A tryptophan in a surface loop is the most distinctive residue of this site on PncC, the nicotinamide-nucleotide amidohydrolase of Cloacibacillus. The binder is a nanobody, and both chains are numbered sequentially. All structures and effects here come from a model that predicts and scores the interface, and none has been confirmed by experiment.

Target sequence, possibly a single domain: MTGKLDVLAAGVIKNFRDRGLSLSLAESCTGGMISAALTGIPGASDIFWGSAVTYINSAKENILGVSPSTLEKHGAVSEECAREMAEGSRRIYGADIAMSVTGIAGPGGGSDEKPVGTVWFGFSSEKGTEAFCCRFDGGRDDIRRRTTERVLSCLIEKCAAAEGRGGVLK

Starting nanobody: QVQLVESGGGLVQPGGSLRLSCAASRSLSDFRHMGWYRQAPGKERESVASHWSGHGSFYADSVKGRFTISRDNAKNTVYLQMNSLKPEDTAVYYCTTRLLDSLTLSWGQGTQVTVSS

Computed backbone of the complex, before any changes:
């Protein structure tokens, strides 16, 4: 792992451990990169329960319980799918917090509405589920790496905000 | 709300044992997480032992094999058995819990453990 990913992953593990919170993931376009970043840090098992890499639509449905109608109506790269992937991961692993990613890493698969680099993120906790979208530049490896960095950064920020200390947003 | 009262701290010689107790104001079945944290002078607070409903118990590497978290549901009490104590175990020990529907730990007042000859 690169030095930046190691720093971010270590920060996630420390912040979750300090707050008695647990984590699970749902990955698609990243293929397990986020999970690998976390598990590369000693002590990850203290807070990281696991991840589902649901690459094709049937895996999202069968493993994470993403609704067939969501996949039909909105596609896999959508707010609705990202929300359901995060909720599914949280339920299956019994984690306090789950995050999901689903996106178009390229070089193909984009459209005018969802160009290459479009990635939806889901975030689920006992308080509910949120989602947001990023559009990343670069090639397939850049998009997957930036998605990984964004998840780890988001987990650090959300964990700090949950404690009521006020996260720093840029 | 949750009230937590720790007891059982004190002065002990290296190699000795102590058992810390934490009486909770609610049924232990209401908690997702129950834990012990410690803070030594000049250091950050750290997790020592934790128990997660449905997932089991976890320990810091520095205390594995020496410390055991346990509970008595009838008494709403969480314990930390500390064996083979070392001077570096000297700290204020805090009991913590987190309700099933909360993302924030509740903390006891702490109990001092001092390991010195």
């Amino acid at each position: 792992m690169t030095g930046k990913l190691d720093v971010l992953a270590a920060g996630v593990i420390k912040n979750f451990r300090d707050r008695g919170l647990s984590l699970s993931l749902a990955e698609s376009c990243t293929g397990g990169m986020i999970s690998a970043a976390l598990t590369g840090i000693p002590g990850a098992s203290d807070i990281f329960w696991g991840s589902a890499v649901t690459y094709i639509n049937s895996a999202k449905e069968n493993i994470l319980g993403v609704s067939p109608s969501t996949l039909e109506k909105h596609g896999a790269v959508s707010e609705e799918c990202a929300r359901e992937m995060a909720e599914g991961s949280r339920r299956i692993y019994g984690a306090d917090i789950a995050m999901s990613v689903t996106g178009i890493a390229g070089p193909g698969g984009g459209s005018d509405e969802k160009p290459v680099g479009t990635v939806w993120f889901g975030f689920s906790s006992e308080k509910g589920t949120e989602a947001f979208c990023c559009r990343f530049d670069g090639g397939r490896d850049d998009i997957r790496r930036r998605t990984t960095e964004r998840v780890l950064s988001c987990l650090i920020e959300k964990c700090a905000a949950a404690e009521g200390r006020g996260g720093v947003l840029k | 709300q949750v009230q937590l009262v720790e007891s059982g701290g004190g002065l002990v010689q290296p190699g000795g044992s102590l058992r810390l107790s934490c009486a909770a104001s609610r049924s232990l079945s209401d908690f997702r997480h129950m834990g012990w944290y410690r803070q030594a002078p000049g250091k950050e607070r750290e997790s020592v032992a934790s128990h997660w409903s449905g997932h089991g118990s976890f320990y810091a590497d520095s205390v594995k094999g020496r410390f055991t978290i346990s509970r008595d549901n009838a008494k709403n009490t969480v314990y930390l058995q500390m064996n083979s104590l070392k001077p570096e175990d000297t700290a204020v020990y805090y009991c913590t819990t987190r309700l099933l529907d909360s993302l924030t730990l509740s903390w006891g007042q702490g109990t001092q453990v001092t390991v010195s000859s």

The nanobody meets the target's Trp49 with CDR2, while CDR1, CDR3 and framework residues gather around the target's Arg17 to Leu21. Each round mutates the nanobody and is compared with the working design, the best so far.

## Round 1

What does glutamine in place of Arg98, in CDR3, do?

Prediction: It is far inferior by the score. Arginine hydrogen-bonds to the backbone of target Gly20, rests on Leu21 and forms a salt bridge with Asp96. Shorter, uncharged glutamine cannot make that bridge, which may be why no reliable pose emerges.

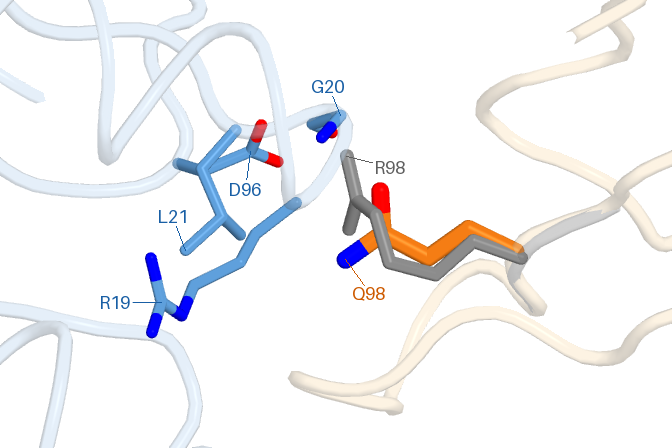
Glutamine (orange) in place of Arg98 (gray), overlaid on the earlier pose near target Gly20, Leu21 and Asp96 (blue). Here and below, any dashes link polar atoms that lie close in one sampled model; the text follows the consensus of the predictions, so the two can differ.

## Round 2

How does arginine in place of Leu103, also in CDR3, fare?

Prediction: The mutation is strongly deleterious, leaving the pose uncertain. Leucine lies against target Leu21, a hydrophobic pairing that a charged side chain probably disrupts.

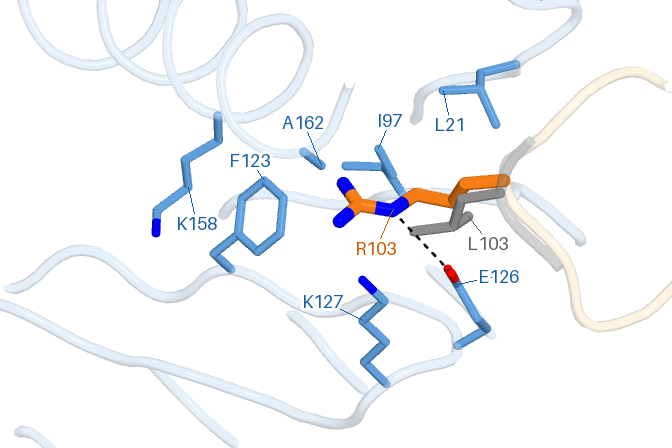
Arginine in place of Leu103, near target Leu21, Glu126 and Lys127.

## Round 3

What follows from glycine in place of His55, in CDR2?

Prediction: The effect is neutral, and histidine stays. It contacts target Trp49 and Gly94 and hydrogen-bonds to the Tyr93 backbone, whereas glycine only grazes Trp49. New contacts may compensate, from nanobody Trp52 to target Asp96 and from nanobody Phe58 to target Arg17.

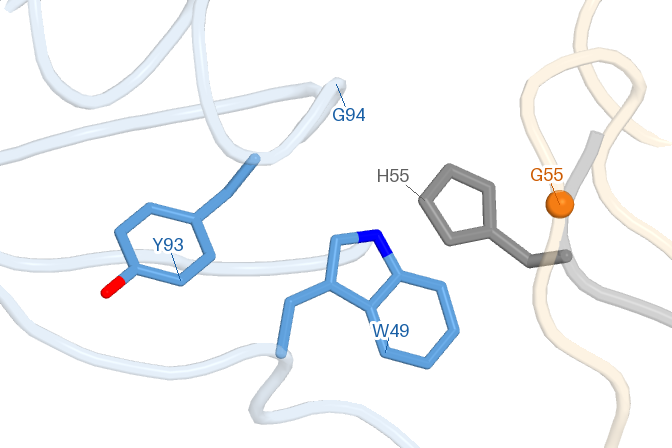
Glycine in place of His55, with target Trp49, Tyr93 and Gly94.

## Round 4

What about tryptophan in place of Phe58 in CDR2, with serine in place of Asp101 and glutamine in place of Leu103 in CDR3?

Prediction: The trio is far inferior, with no dependable pose. The original residues respectively lean on target Trp49, brush Glu126 and Lys127, and cover Leu21. This round alone cannot apportion the loss.

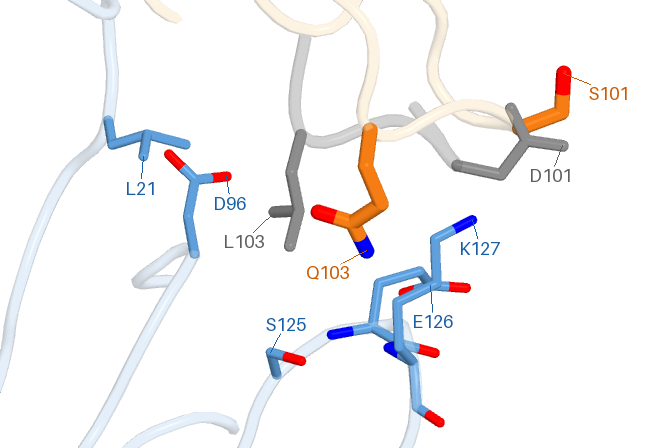
Glutamine in place of Leu103 and serine in place of Asp101, overlaid on the earlier pose near target Leu21, Glu126 and Lys127.

## Round 5

Does histidine in place of Asp101 matter?

Prediction: It is neutral and is not kept. Aspartate skims target Glu126 and Lys127, and histidine skims only Glu126, suggesting that the negative charge is dispensable.

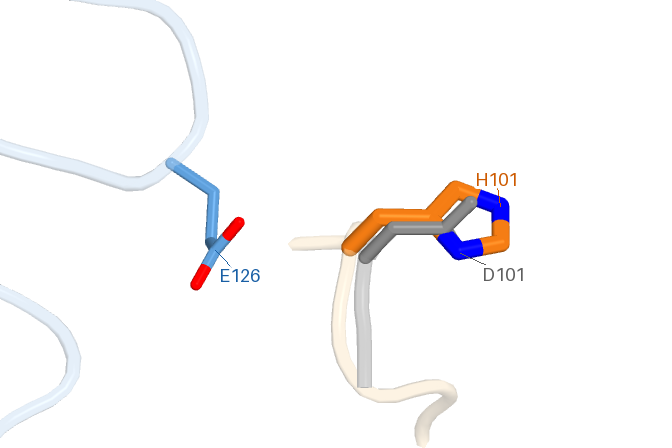
Histidine in place of Asp101, beside target Glu126.

## Round 6

What does glutamine in place of Leu103 do alone?

Prediction: It is severely deleterious, enough to account for round 4. Again the model cannot place the nanobody reliably. Since neutral glutamine and charged arginine both fail, target Leu21 seems to need a nonpolar partner.

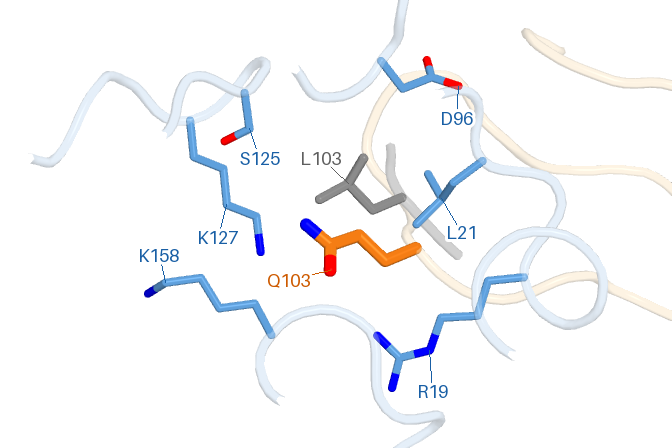
Glutamine in place of Leu103, near target Leu21 and Lys127.

## Round 7

And arginine in place of Thr104, next along CDR3?

Prediction: By the score it is far inferior, and the pose becomes doubtful. Threonine has only a glancing contact with target Ala162, too little to explain the loss.

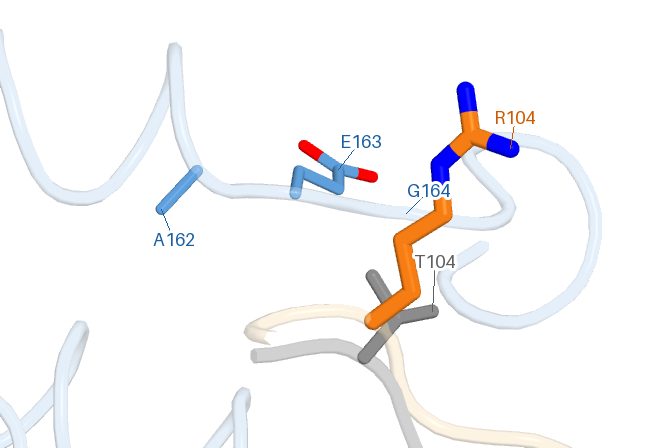
Arginine in place of Thr104, near target Ala162, Glu163 and Gly164.

## Round 8

How does threonine in place of Arg32, in CDR1, compare?

Prediction: It is highly deleterious and yields no trustworthy pose. Arginine only just reaches target Asp96 here, but its positive charge may matter beside that acid.

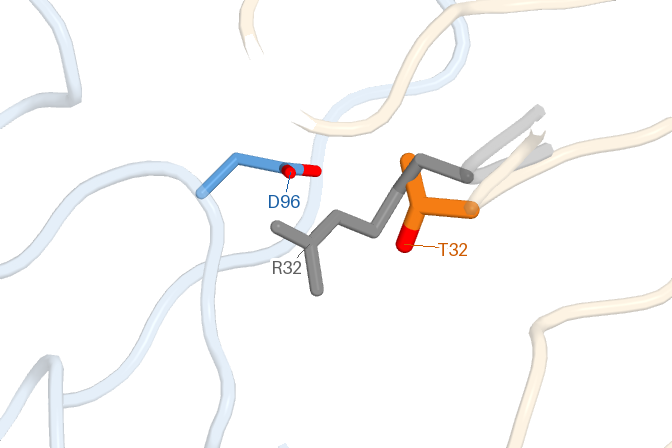
Threonine in place of Arg32, with target Asp96.

## Round 9

What comes of valine in place of Phe58, lysine in place of Leu103 and tryptophan in place of Leu105?

Prediction: The combination is far inferior. The original side chains rest on target Trp49, Leu21 and Arg19 respectively, and the variant has no settled pose. Lysine fits the pattern of polar failures at 103, though its share is not isolated.

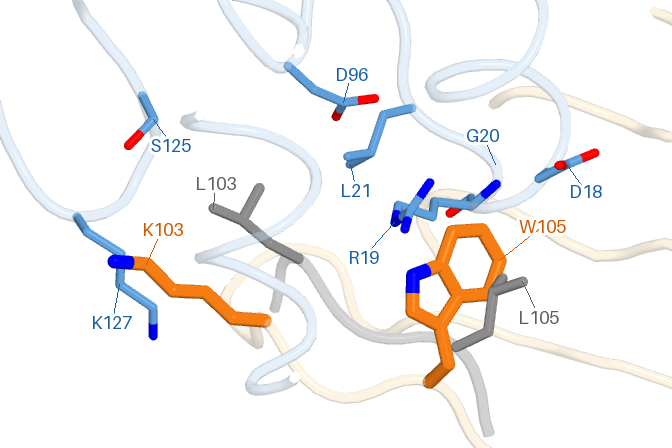
Lysine in place of Leu103 and tryptophan in place of Leu105, overlaid on the earlier pose near target Arg19 and Leu21.

## Round 10

What happens with arginine in place of His33, in CDR1?

Prediction: It is superior by the score and joins the working design. Both side chains lie against target Gly20, so the contacts leave the gain unexplained.

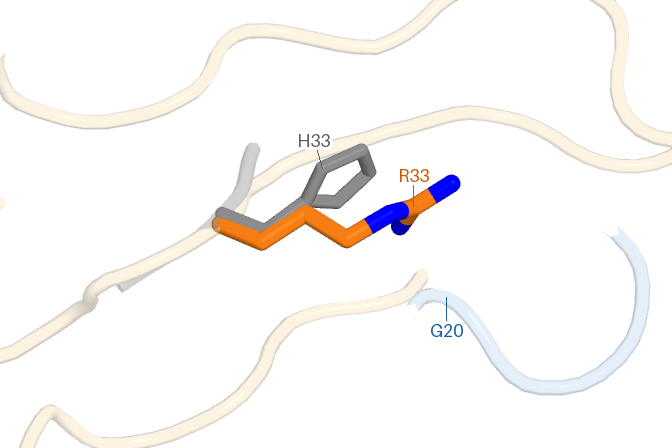
Arginine in place of His33, against target Gly20.

## Round 11

Where does threonine in place of Asp101 leave the design?

Prediction: It is strongly deleterious. Both residues merely brush target Glu126, and histidine is tolerated here. Threonine's branched side chain might strain the loop, but the contacts offer no explanation.

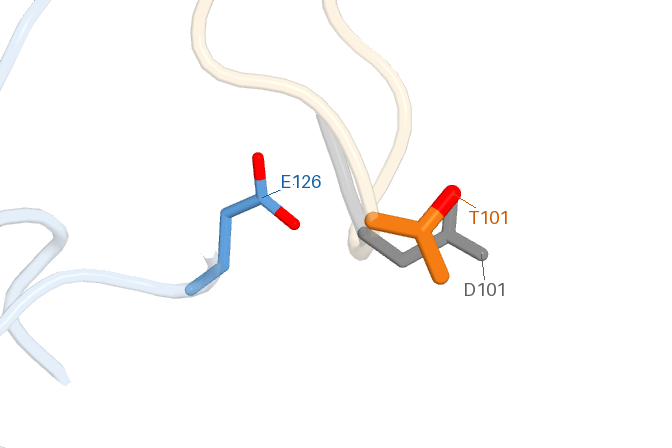
Threonine in place of Asp101, beside target Glu126.

## Round 12

What is the effect of tyrosine in place of His55?

Prediction: Tyrosine is far inferior, with no credible pose. Histidine sits on target Trp49 and bonds to the Tyr93 backbone. Since glycine is tolerated, excess bulk is a likelier cause than the lost bond.

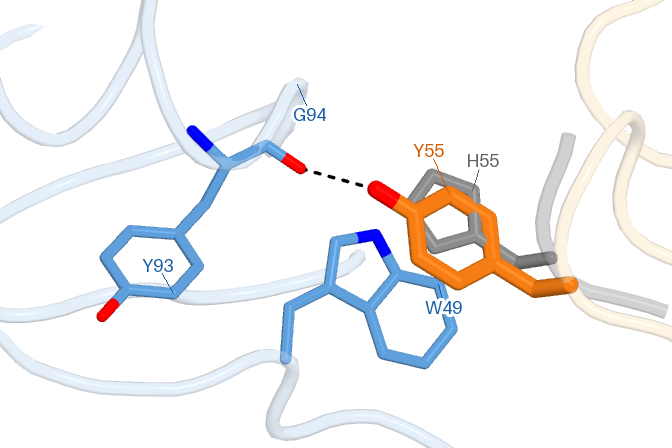
Tyrosine in place of His55, with target Trp49, Tyr93 and Gly94.

## Round 13

How does tyrosine in place of Leu105, in CDR3, perform?

Prediction: It is markedly deleterious, and the pose is unresolved. Leucine nestles against target Arg19, where a rigid ring may fit poorly, as may the tryptophan of round 9.

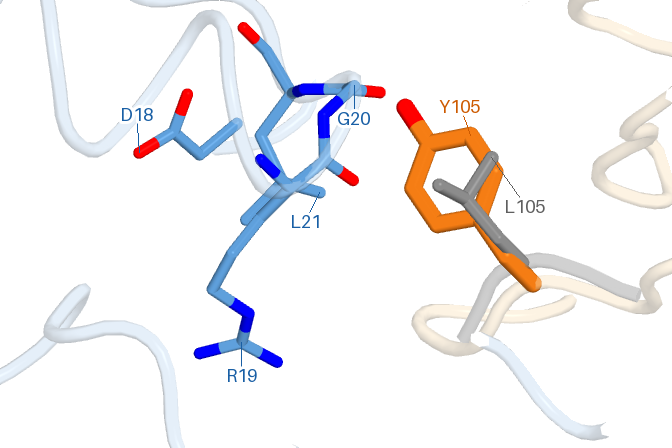
Tyrosine in place of Leu105, overlaid on the earlier pose near target Asp18, Arg19 and Gly20.

## Round 14

What does arginine in place of Phe58 bring?

Prediction: It is beneficial and is carried forward. In the working design, phenylalanine now rests on target Ser45. Arginine hydrogen-bonds to that residue's backbone and lies along Asp46 and Trp49, probably helped by its reach and by a charge that suits a neighboring acid and aromatic ring.

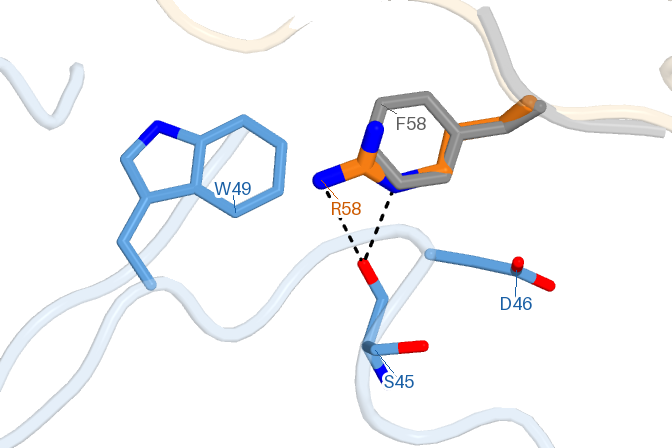
Arginine in place of Phe58, with target Ser45, Asp46 and Trp49.

## Round 15

What about leucine in place of Phe31, in CDR1?

Prediction: It is inferior by the score, although nanobody Leu103 gains a contact with target Ala162. Neither residue at 31 consistently touches the target, so the cause may lie in the loop's own shape.

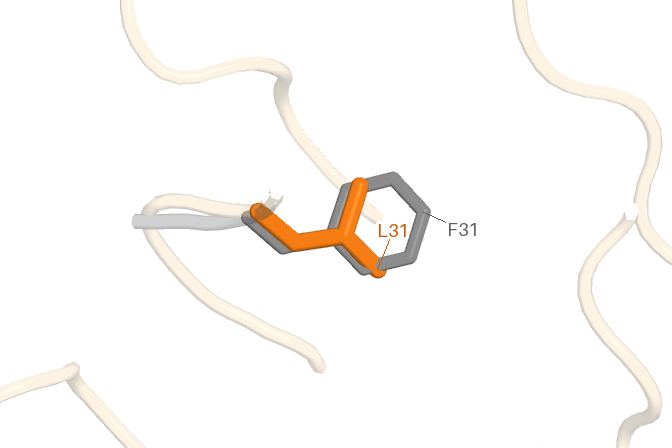
Leucine in place of Phe31, with no target residue close enough to draw.

## Round 16

What results from lysine in place of Arg32, valine in place of nearby Met34 and serine in place of Asp101?

Prediction: Together they are neutral and are not adopted. Arg32 now forms a salt bridge with target Asp96 and bonds to the Gly94 backbone, though close to the like-charged Arg90. Lysine keeps both links and adds a bond to the Ala95 backbone, suggesting that either long cation serves. Position 34 makes no lasting contact, and serine only skims target Glu126.

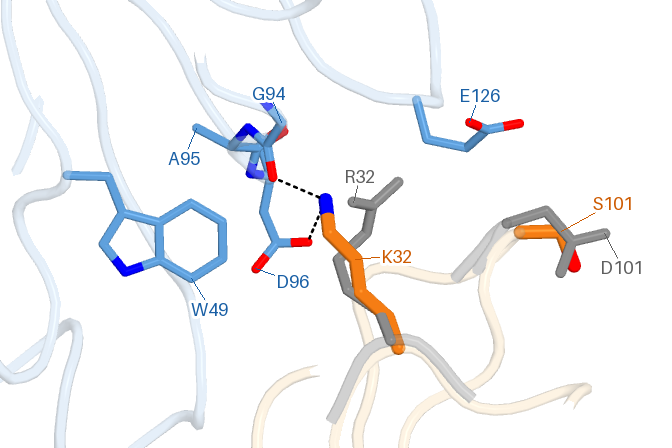
Lysine in place of Arg32 and serine in place of Asp101, near target Gly94, Ala95, Asp96 and Glu126.

## Round 17

How do glycine in place of Leu99, tyrosine in place of Leu100 and serine in place of Asp101 fare together in CDR3?

Prediction: The set is superior and enters the working design. Position 99 stays clear of the target, tyrosine newly grazes target Glu126, and serine brushes Glu126 and Lys127 as aspartate does. Such faint contacts explain little. Loop shape may be responsible, and no single mutation can be credited.

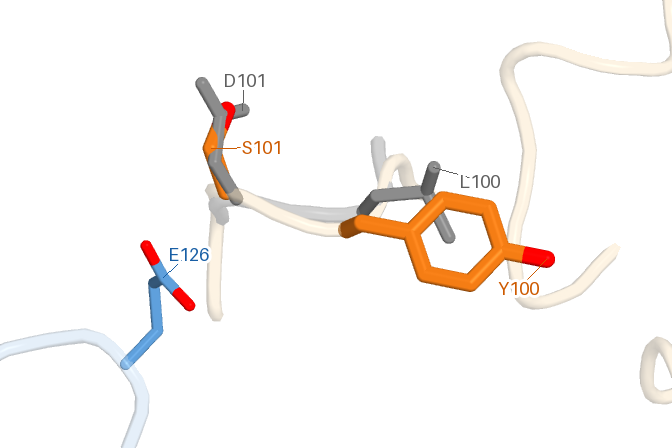
Tyrosine in place of Leu100 and serine in place of Asp101, beside target Glu126.

## Round 18

What follows from proline in place of Arg32, methionine in place of Tyr100 and isoleucine in place of Leu105?

Prediction: The set is strongly deleterious, giving no reliable pose. Proline cannot supply arginine's bridge to target Asp96, while the other mutations alter a light touch on Glu126 and the packing against Arg19. Any of them could contribute.

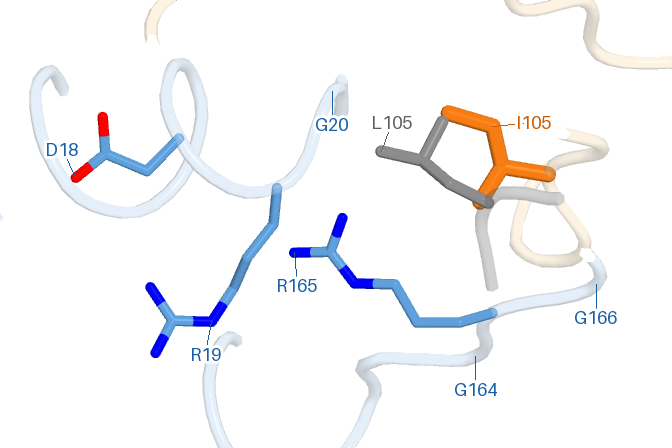
Isoleucine in place of Leu105, near target Asp18, Arg19 and Gly20.

## What this target wants

The best design is that of round 17, far superior to the start by the score and with a confidently predicted interface. It carries Arg33, Arg58, Gly99, Tyr100 and Ser101.

Final nanobody: QVQLVESGGGLVQPGGSLRLSCAASRSLSDFRRMGWYRQAPGKERESVASHWSGHGSRYADSVKGRFTISRDNAKNTVYLQMNSLKPEDTAVYYCTTRGYSSLTLSWGQGTQVTVSS

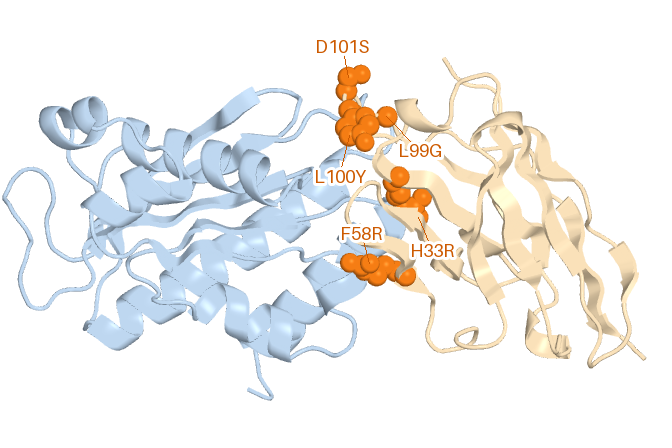
The final complex, with the target pale blue, the nanobody pale orange and the mutated side chains as orange spheres.

The predictions favor long, positive side chains: nanobody Arg98 and Arg32 (or perhaps lysine at 32) at target Asp96, Arg33 over target Gly20, and Arg58 beside target Ser45, Asp46 and Trp49. They also favor leucines at 103 and 105, against target Leu21 and Arg19.

The rest of the modelled interface is never mutated. Nanobody Trp52 spans target Gly20 to Ser22 and Trp49, Tyr37 bonds to the backbone of target Arg17, Asp18 and Gly20, Ser47 rests on target Arg17, and Glu44 pairs with target Lys14.

On the nanobody, the predictions argue against losing the charge at 32 or 98, polar residues at 103, and large rings at 55 or 105. They also disfavor leucine at 31, threonine at 101 and arginine at 104, even though those positions make little contact with the target.